# Interface review of a minibinder against CbpM

The target is the chaperone modulatory protein CbpM from Thalassobaculum, or possibly one domain of it.

Target sequence: MLDVAAVVAQVHGLSEERLMVWVEEGLVRPVRQEGVLAFAEVDVARLRLLVTLESDLEVERDTVPMVVDLLDQIHGLRRALRTLGEAVARQPAAVRDDIRATVVALQRTDGSPVDVEDEG

Starting binder, 80 residues: SSKRRVKIAEALGILKLASGGSADEALEALSPMLESLSPERVEYVRRKLKKVEGMDPDEAIFAAFEIIEEVREMIEEEED

The two are predicted to dock like this:
């Protein structure tokens, strides 16, 4: 666990001012130990990501929270899909084949936005 | 510049991993950074990126920066 001074020293391009803003905005969530903020390795990595967005990619600082939120949402969706994929992979081959065929069928109708169907 | 292009590629690779992207997506984003590396070293990087798949967001970000440091070291060795 690192205190504020150690984090600022370790993370290139980070100022104490920016660090405290991001803590206040909830973009990094250190623990409070005996009235002092303590940062784990994952917190430091998240701070490096924030600096990357602001400095390397020049994301406007008021926009950084939106970008982080979008990254987190995309990650969550990808994890959900990975979990679903693993669940499907554990099914018998016949079930997997039926799911695959249904997905293909749904993609054909979704990729062909023709409103009229010839049923009669 | 070449250094700017590499730095942007590095940042985009980090973003791919931070957003839960696949190893192949991250490798594609990093490609300007990997141009000087042998195919053997690129395959090593691919295997490291593959291990990031499935990590939670904080672990993925930490692992991403660790991998980038390894790549930087490889680039310095190739330039010697």

The site is mostly helical. It combines nonpolar target residues (V42, A45, L49, L53, L57, L71, I74) with acidic ones (E41, D56, E58, D72), several arginines and H75. The binder meets it chiefly through helices 1 and 4.

Every structure and effect described here comes from a computed model of the complex, not from measurement. Each mutant is compared with the template, the best design so far, and edited positions are always the binder's.

## The two contact helices

The first mutant, I to V at position 61, is predicted to bind about as well as the template. In helix 4, the shorter valine still rests on target A45 and L49 but no longer reaches R46, which also loses its salt bridge to binder D58. The nonpolar contacts seem sufficient, though the template keeps isoleucine.

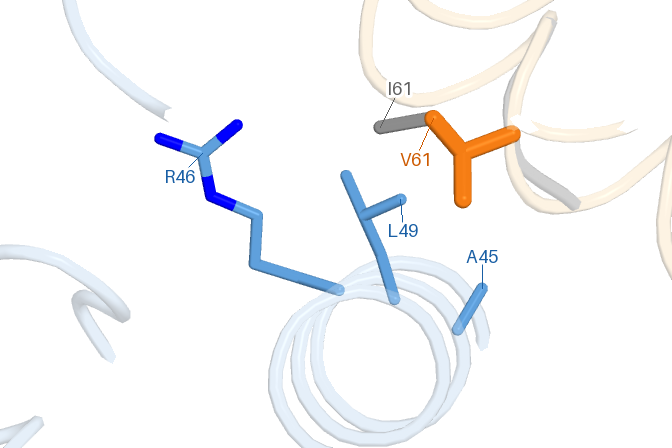
I to V at position 61, with the old side chain gray, the new one orange and target A45, R46 and L49 blue. The close-ups each come from a single predicted structure, whose polar contacts are dashed; the text counts only contacts that most of the models share.

R to L at position 4 is expected to reduce affinity. This helix 1 arginine forms a salt bridge with target E58, whereas leucine finds no lasting partner, so the lost charge pair is the likely cost.

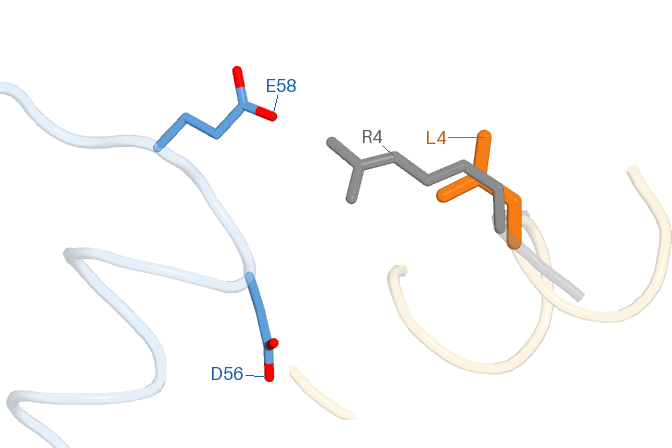
R to L at position 4, beside target D56 and E58.

## The end of helix 1 and the loops

The next mutant combines S to Y at position 19, G to D at position 21 and D to T at position 56, and is strongly disfavored by the calculation. Binder S19 had fitted against target L71 and I74 while hydrogen bonding to H75 and R78; the two loop residues only grazed the target. No reliable binding arrangement emerges. Tyrosine may be too bulky, but the edits cannot be separated.

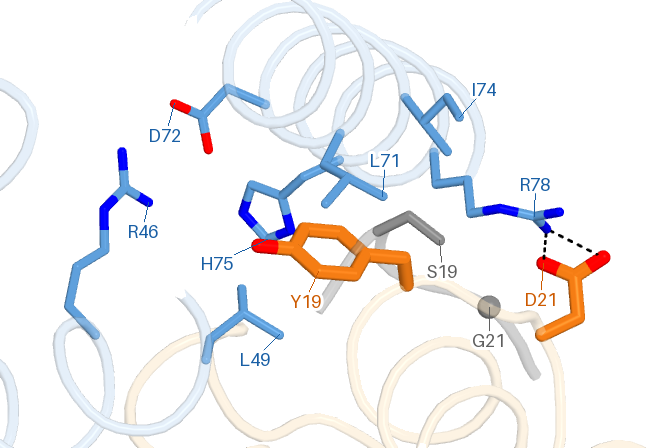
S to Y at position 19 and G to D at position 21, near target L71, I74, H75 and R78.

On its own, G to I at position 21 is predicted to bind far worse. Isoleucine presses against target R78, which glycine only brushed, and that arginine loses its salt bridge to binder E25. Binder S19 also leaves target L71, although binder L12 gains target L57. A branched side chain in this loop probably disturbs the fit around the arginine.

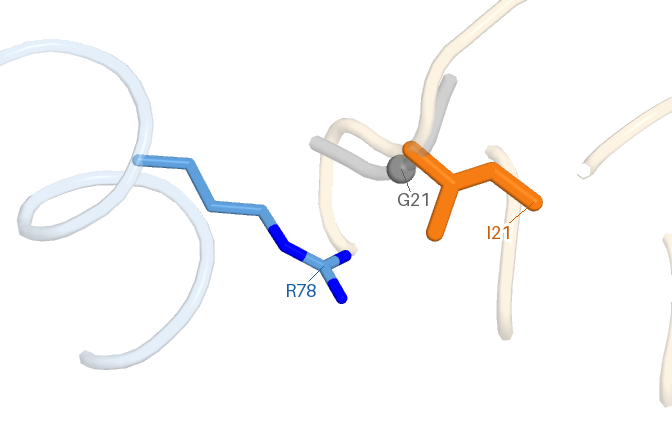
G to I at position 21, beside target R78.

D to S at position 56 is expected to enhance affinity, and it joins the template. Both loop residues only skim target H75 and R79, so the contacts do not explain the gain.

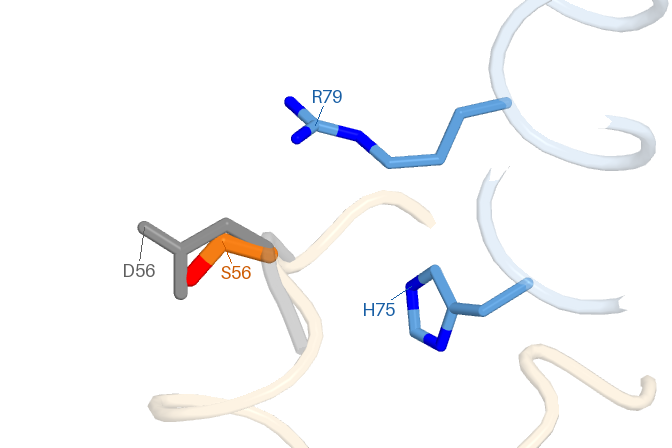
D to S at position 56, with target H75 and R79.

## The packing faces of helices 1 and 4

Together, A to Y at position 18, E to D at position 53 and G to D at position 54 are predicted to destabilize the complex greatly. The tyrosine adds hydrogen bonds to target R46 and D72 and reaches L71. However, binder L15 and S19 both lose that leucine, S19 loses its backbone hydrogen bond with target H75, and the two edited loop positions give up their faint contacts. The ring may displace its neighbors, though the loop edits could share the blame.

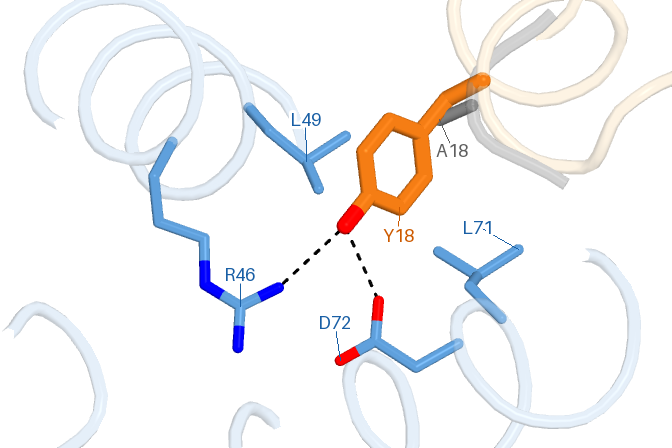
A to Y at position 18, among target R46, L49, L71 and D72.

A to N at position 11 is expected to hurt badly. The helix 1 alanine sits against target L57, and with asparagine the binder has no dependable placement. A larger, polar side chain probably suits this close nonpolar contact poorly.

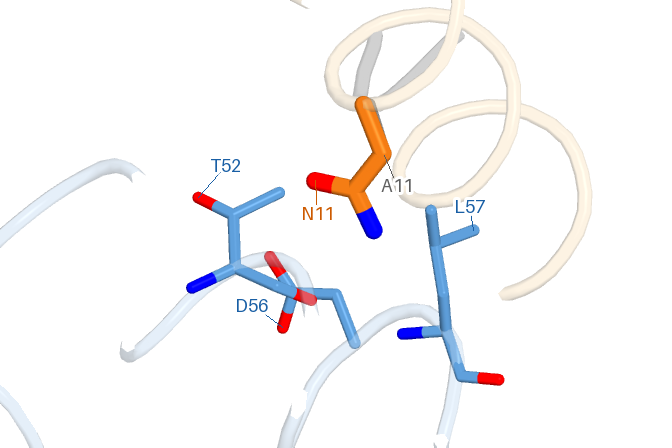
A to N at position 11, laid onto the earlier design's pose, with target T52, D56 and L57.

The calculation disfavors F to E at position 62. In helix 4, phenylalanine lies against target E41 and A45. Glutamate keeps the alanine contact but brings a negative charge near E41, making repulsion a plausible cause. Binder I61 also loses contact with target R46.

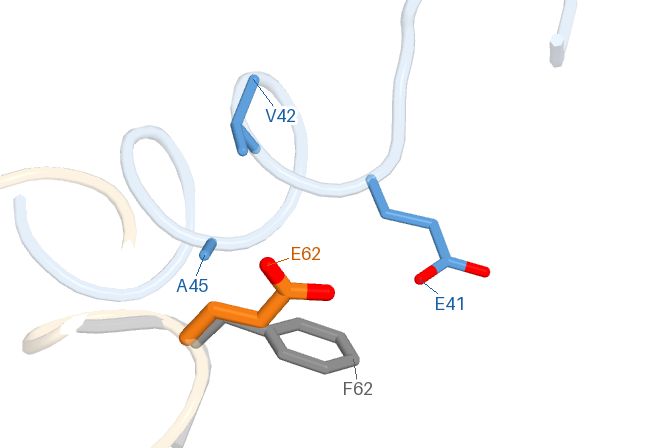
F to E at position 62, facing target E41, V42 and A45.

A mutant with K to Y at position 7, A to L at position 18 and F to Q at position 65 is predicted to bind much worse. In the template, binder K7 forms a salt bridge with target D56, binder A18 touches target L49, and binder F65 covers target R48 and L49. The mutant cannot be placed with confidence, and the lost charge, added bulk or lost ring could each contribute.

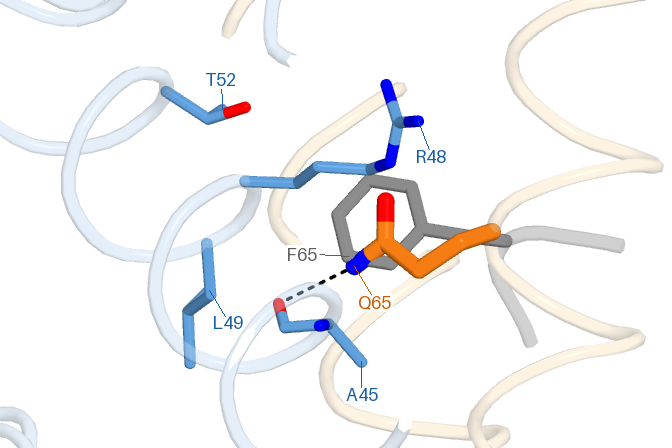
F to Q at position 65, with target A45, R48, L49 and T52.

A to S at position 18 is expected to reduce affinity. Serine keeps both the contact with target L49 and the backbone hydrogen bond to target H75, so the contacts offer no explanation. A hydroxyl may simply be costly beside a leucine.

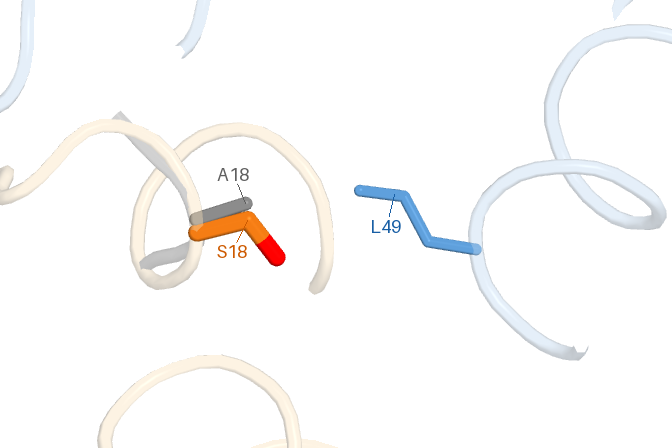
A to S at position 18, beside target L49.

## Helix 4 and its surroundings

D to Q at position 58 is predicted to destabilize the complex severely. Glutamine still touches target V42 but, being neutral, cannot keep aspartate's salt bridge with target R46.

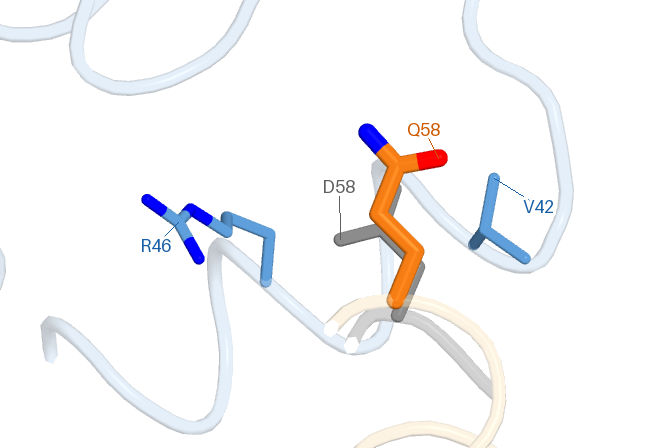
D to Q at position 58, with target V42 and R46.

D to E at position 58 is also strongly disfavored by the calculation. Glutamate retains the charge and the contact with target V42, yet it too loses the bridge, suggesting that aspartate's shorter reach matters. That bridge vanished without penalty in the valine mutant at position 61, so it may not be the whole explanation.

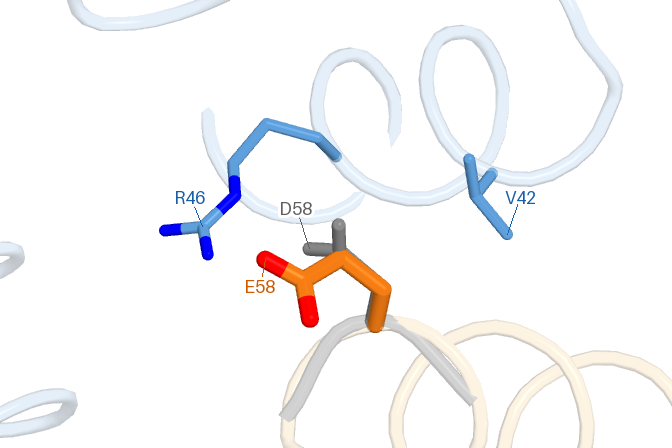
D to E at position 58, with target V42 and R46.

With P to Y at position 57, the design is predicted to bind better and becomes the template. Proline touched only target H75. Tyrosine spreads across target R46, L71, D72 and H75, and adds a backbone hydrogen bond to the histidine. This broader coverage apparently outweighs the contacts lost between binder A18 and target L49, and between binder S19 and target L71.

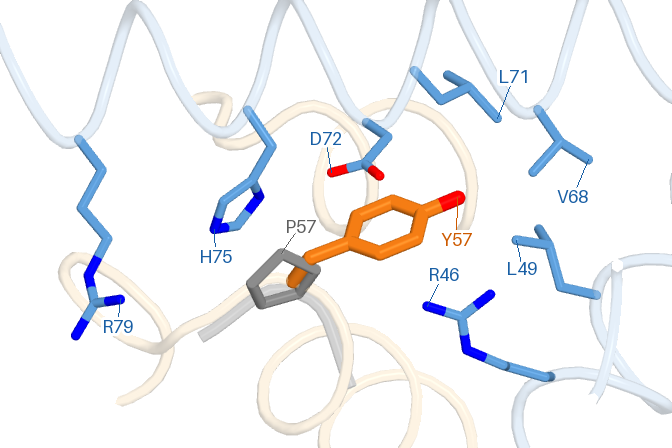
P to Y at position 57, among target R46, L71, D72 and H75.

A to S at position 60 leaves predicted binding essentially unchanged, and the template stays as it is. Either small residue makes only glancing contact with target H75.

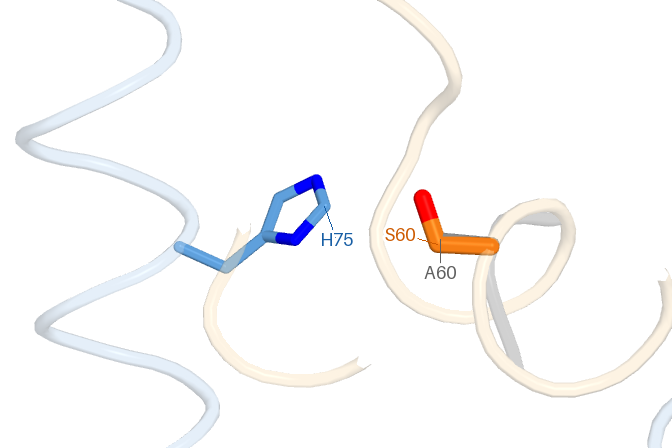
A to S at position 60, beside target H75.

Y to R at position 57 is expected to reduce affinity sharply. Arginine gains a salt bridge with target D72, but it gives up target L71 and approaches the like charge of target R46. Binder A18 and G20 lose backbone hydrogen bonds to target H75, and binder E53 loses a salt bridge with target R82. Restored contacts, including binder E25 with target R78, do not appear to compensate.

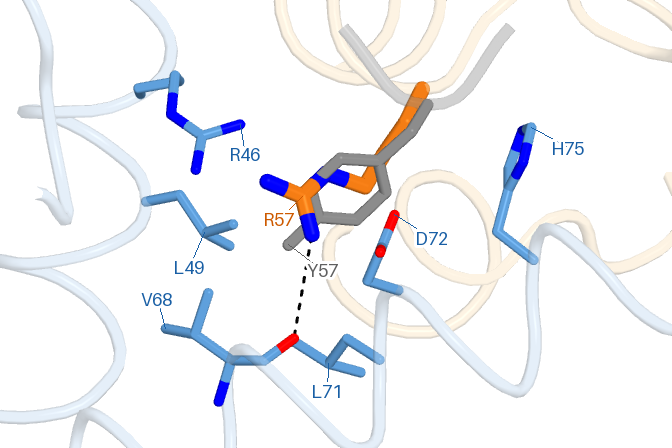
Y to R at position 57, among target R46, L71, D72 and H75.

The combination of S to P at position 22, A to S at position 60 and F to I at position 62 is predicted to stabilize the complex, and all three enter the template. Binder I62 adds target V42 to the existing contacts with E41 and A45, and binder S60 now hydrogen bonds to target H75. The proline has no regular target partner but might stiffen its loop. No single edit can take the credit, and the serine alone made no clear difference.

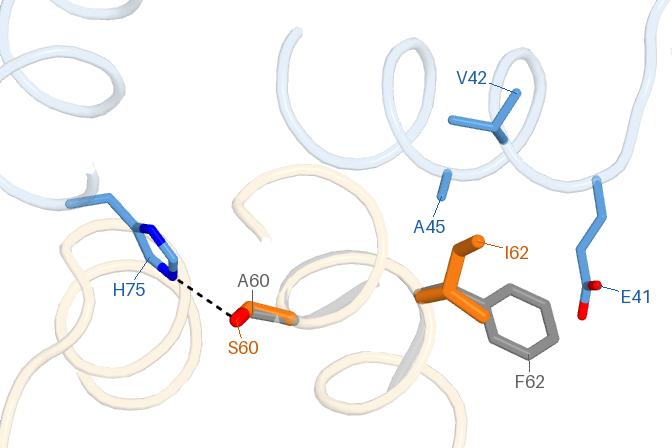
F to I at position 62 and A to S at position 60, with target E41, V42, A45 and H75.

L to A at position 17, S to L at position 19 and Y to R at position 57 are together expected to hurt greatly. Position 17 loses only a faint contact. Binder L19 touches target L71 and I74 but lacks serine's hydrogen bonds to target H75 and R78, while binder R57 again pairs with target D72 close to R46. The arginine was damaging alone in an earlier template, so the share of the other edits is uncertain.

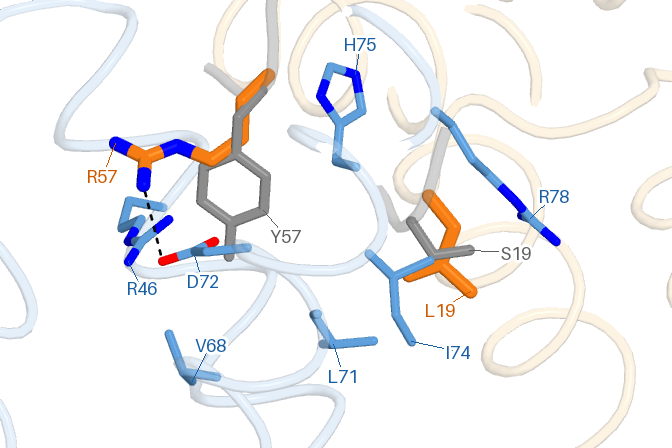
Y to R at position 57 and S to L at position 19, with target R46, L71, D72, I74, H75 and R78.

## The whole interface

The best design carries S to P at position 22, D to S at position 56, P to Y at position 57, A to S at position 60 and F to I at position 62. It is predicted to bind far better than the starting binder, with a confidently modelled interface.

Final sequence: SSKRRVKIAEALGILKLASGGPADEALEALSPMLESLSPERVEYVRRKLKKVEGMSYDESIIAAFEIIEEVREMIEEEED

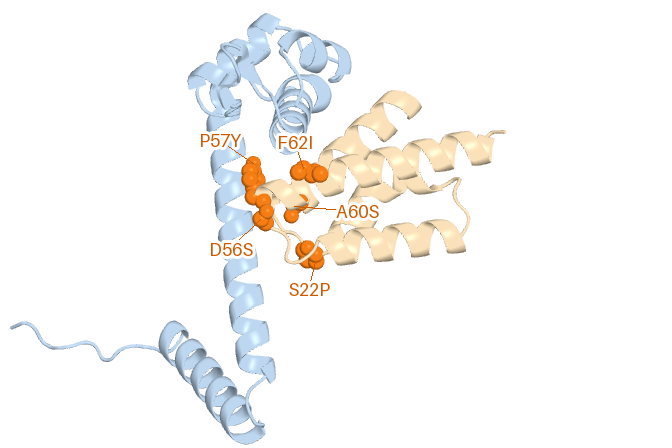
The final complex, with the target pale blue, the binder pale orange and side chains that differ from the start as orange spheres.

## What the target wants

Along binder helix 1, the predictions favor positive charges at positions 4 and 7, facing target E58 and D56, although only the first was edited alone. The favored design sets a small alanine at 11 and a leucine at 15 against the target's leucines. It keeps alanine at 18, a hydrogen-bonding serine at 19 for target H75 and R78, and glycine at 21 in the following loop.

Around binder helix 4, the predictions favor serine at 56, tyrosine at 57 across target L71, D72 and H75, and specifically aspartate at 58 opposite target R46. Nonpolar side chains at 61, 62 and 65 cover target V42, A45 and L49, with valine tolerated at 61.

The calculations argue against bulk near the end of helix 1, polar replacements for the alanines at 11 and 18, and like charges beside target E41 or R46, even where a new salt bridge comes with them.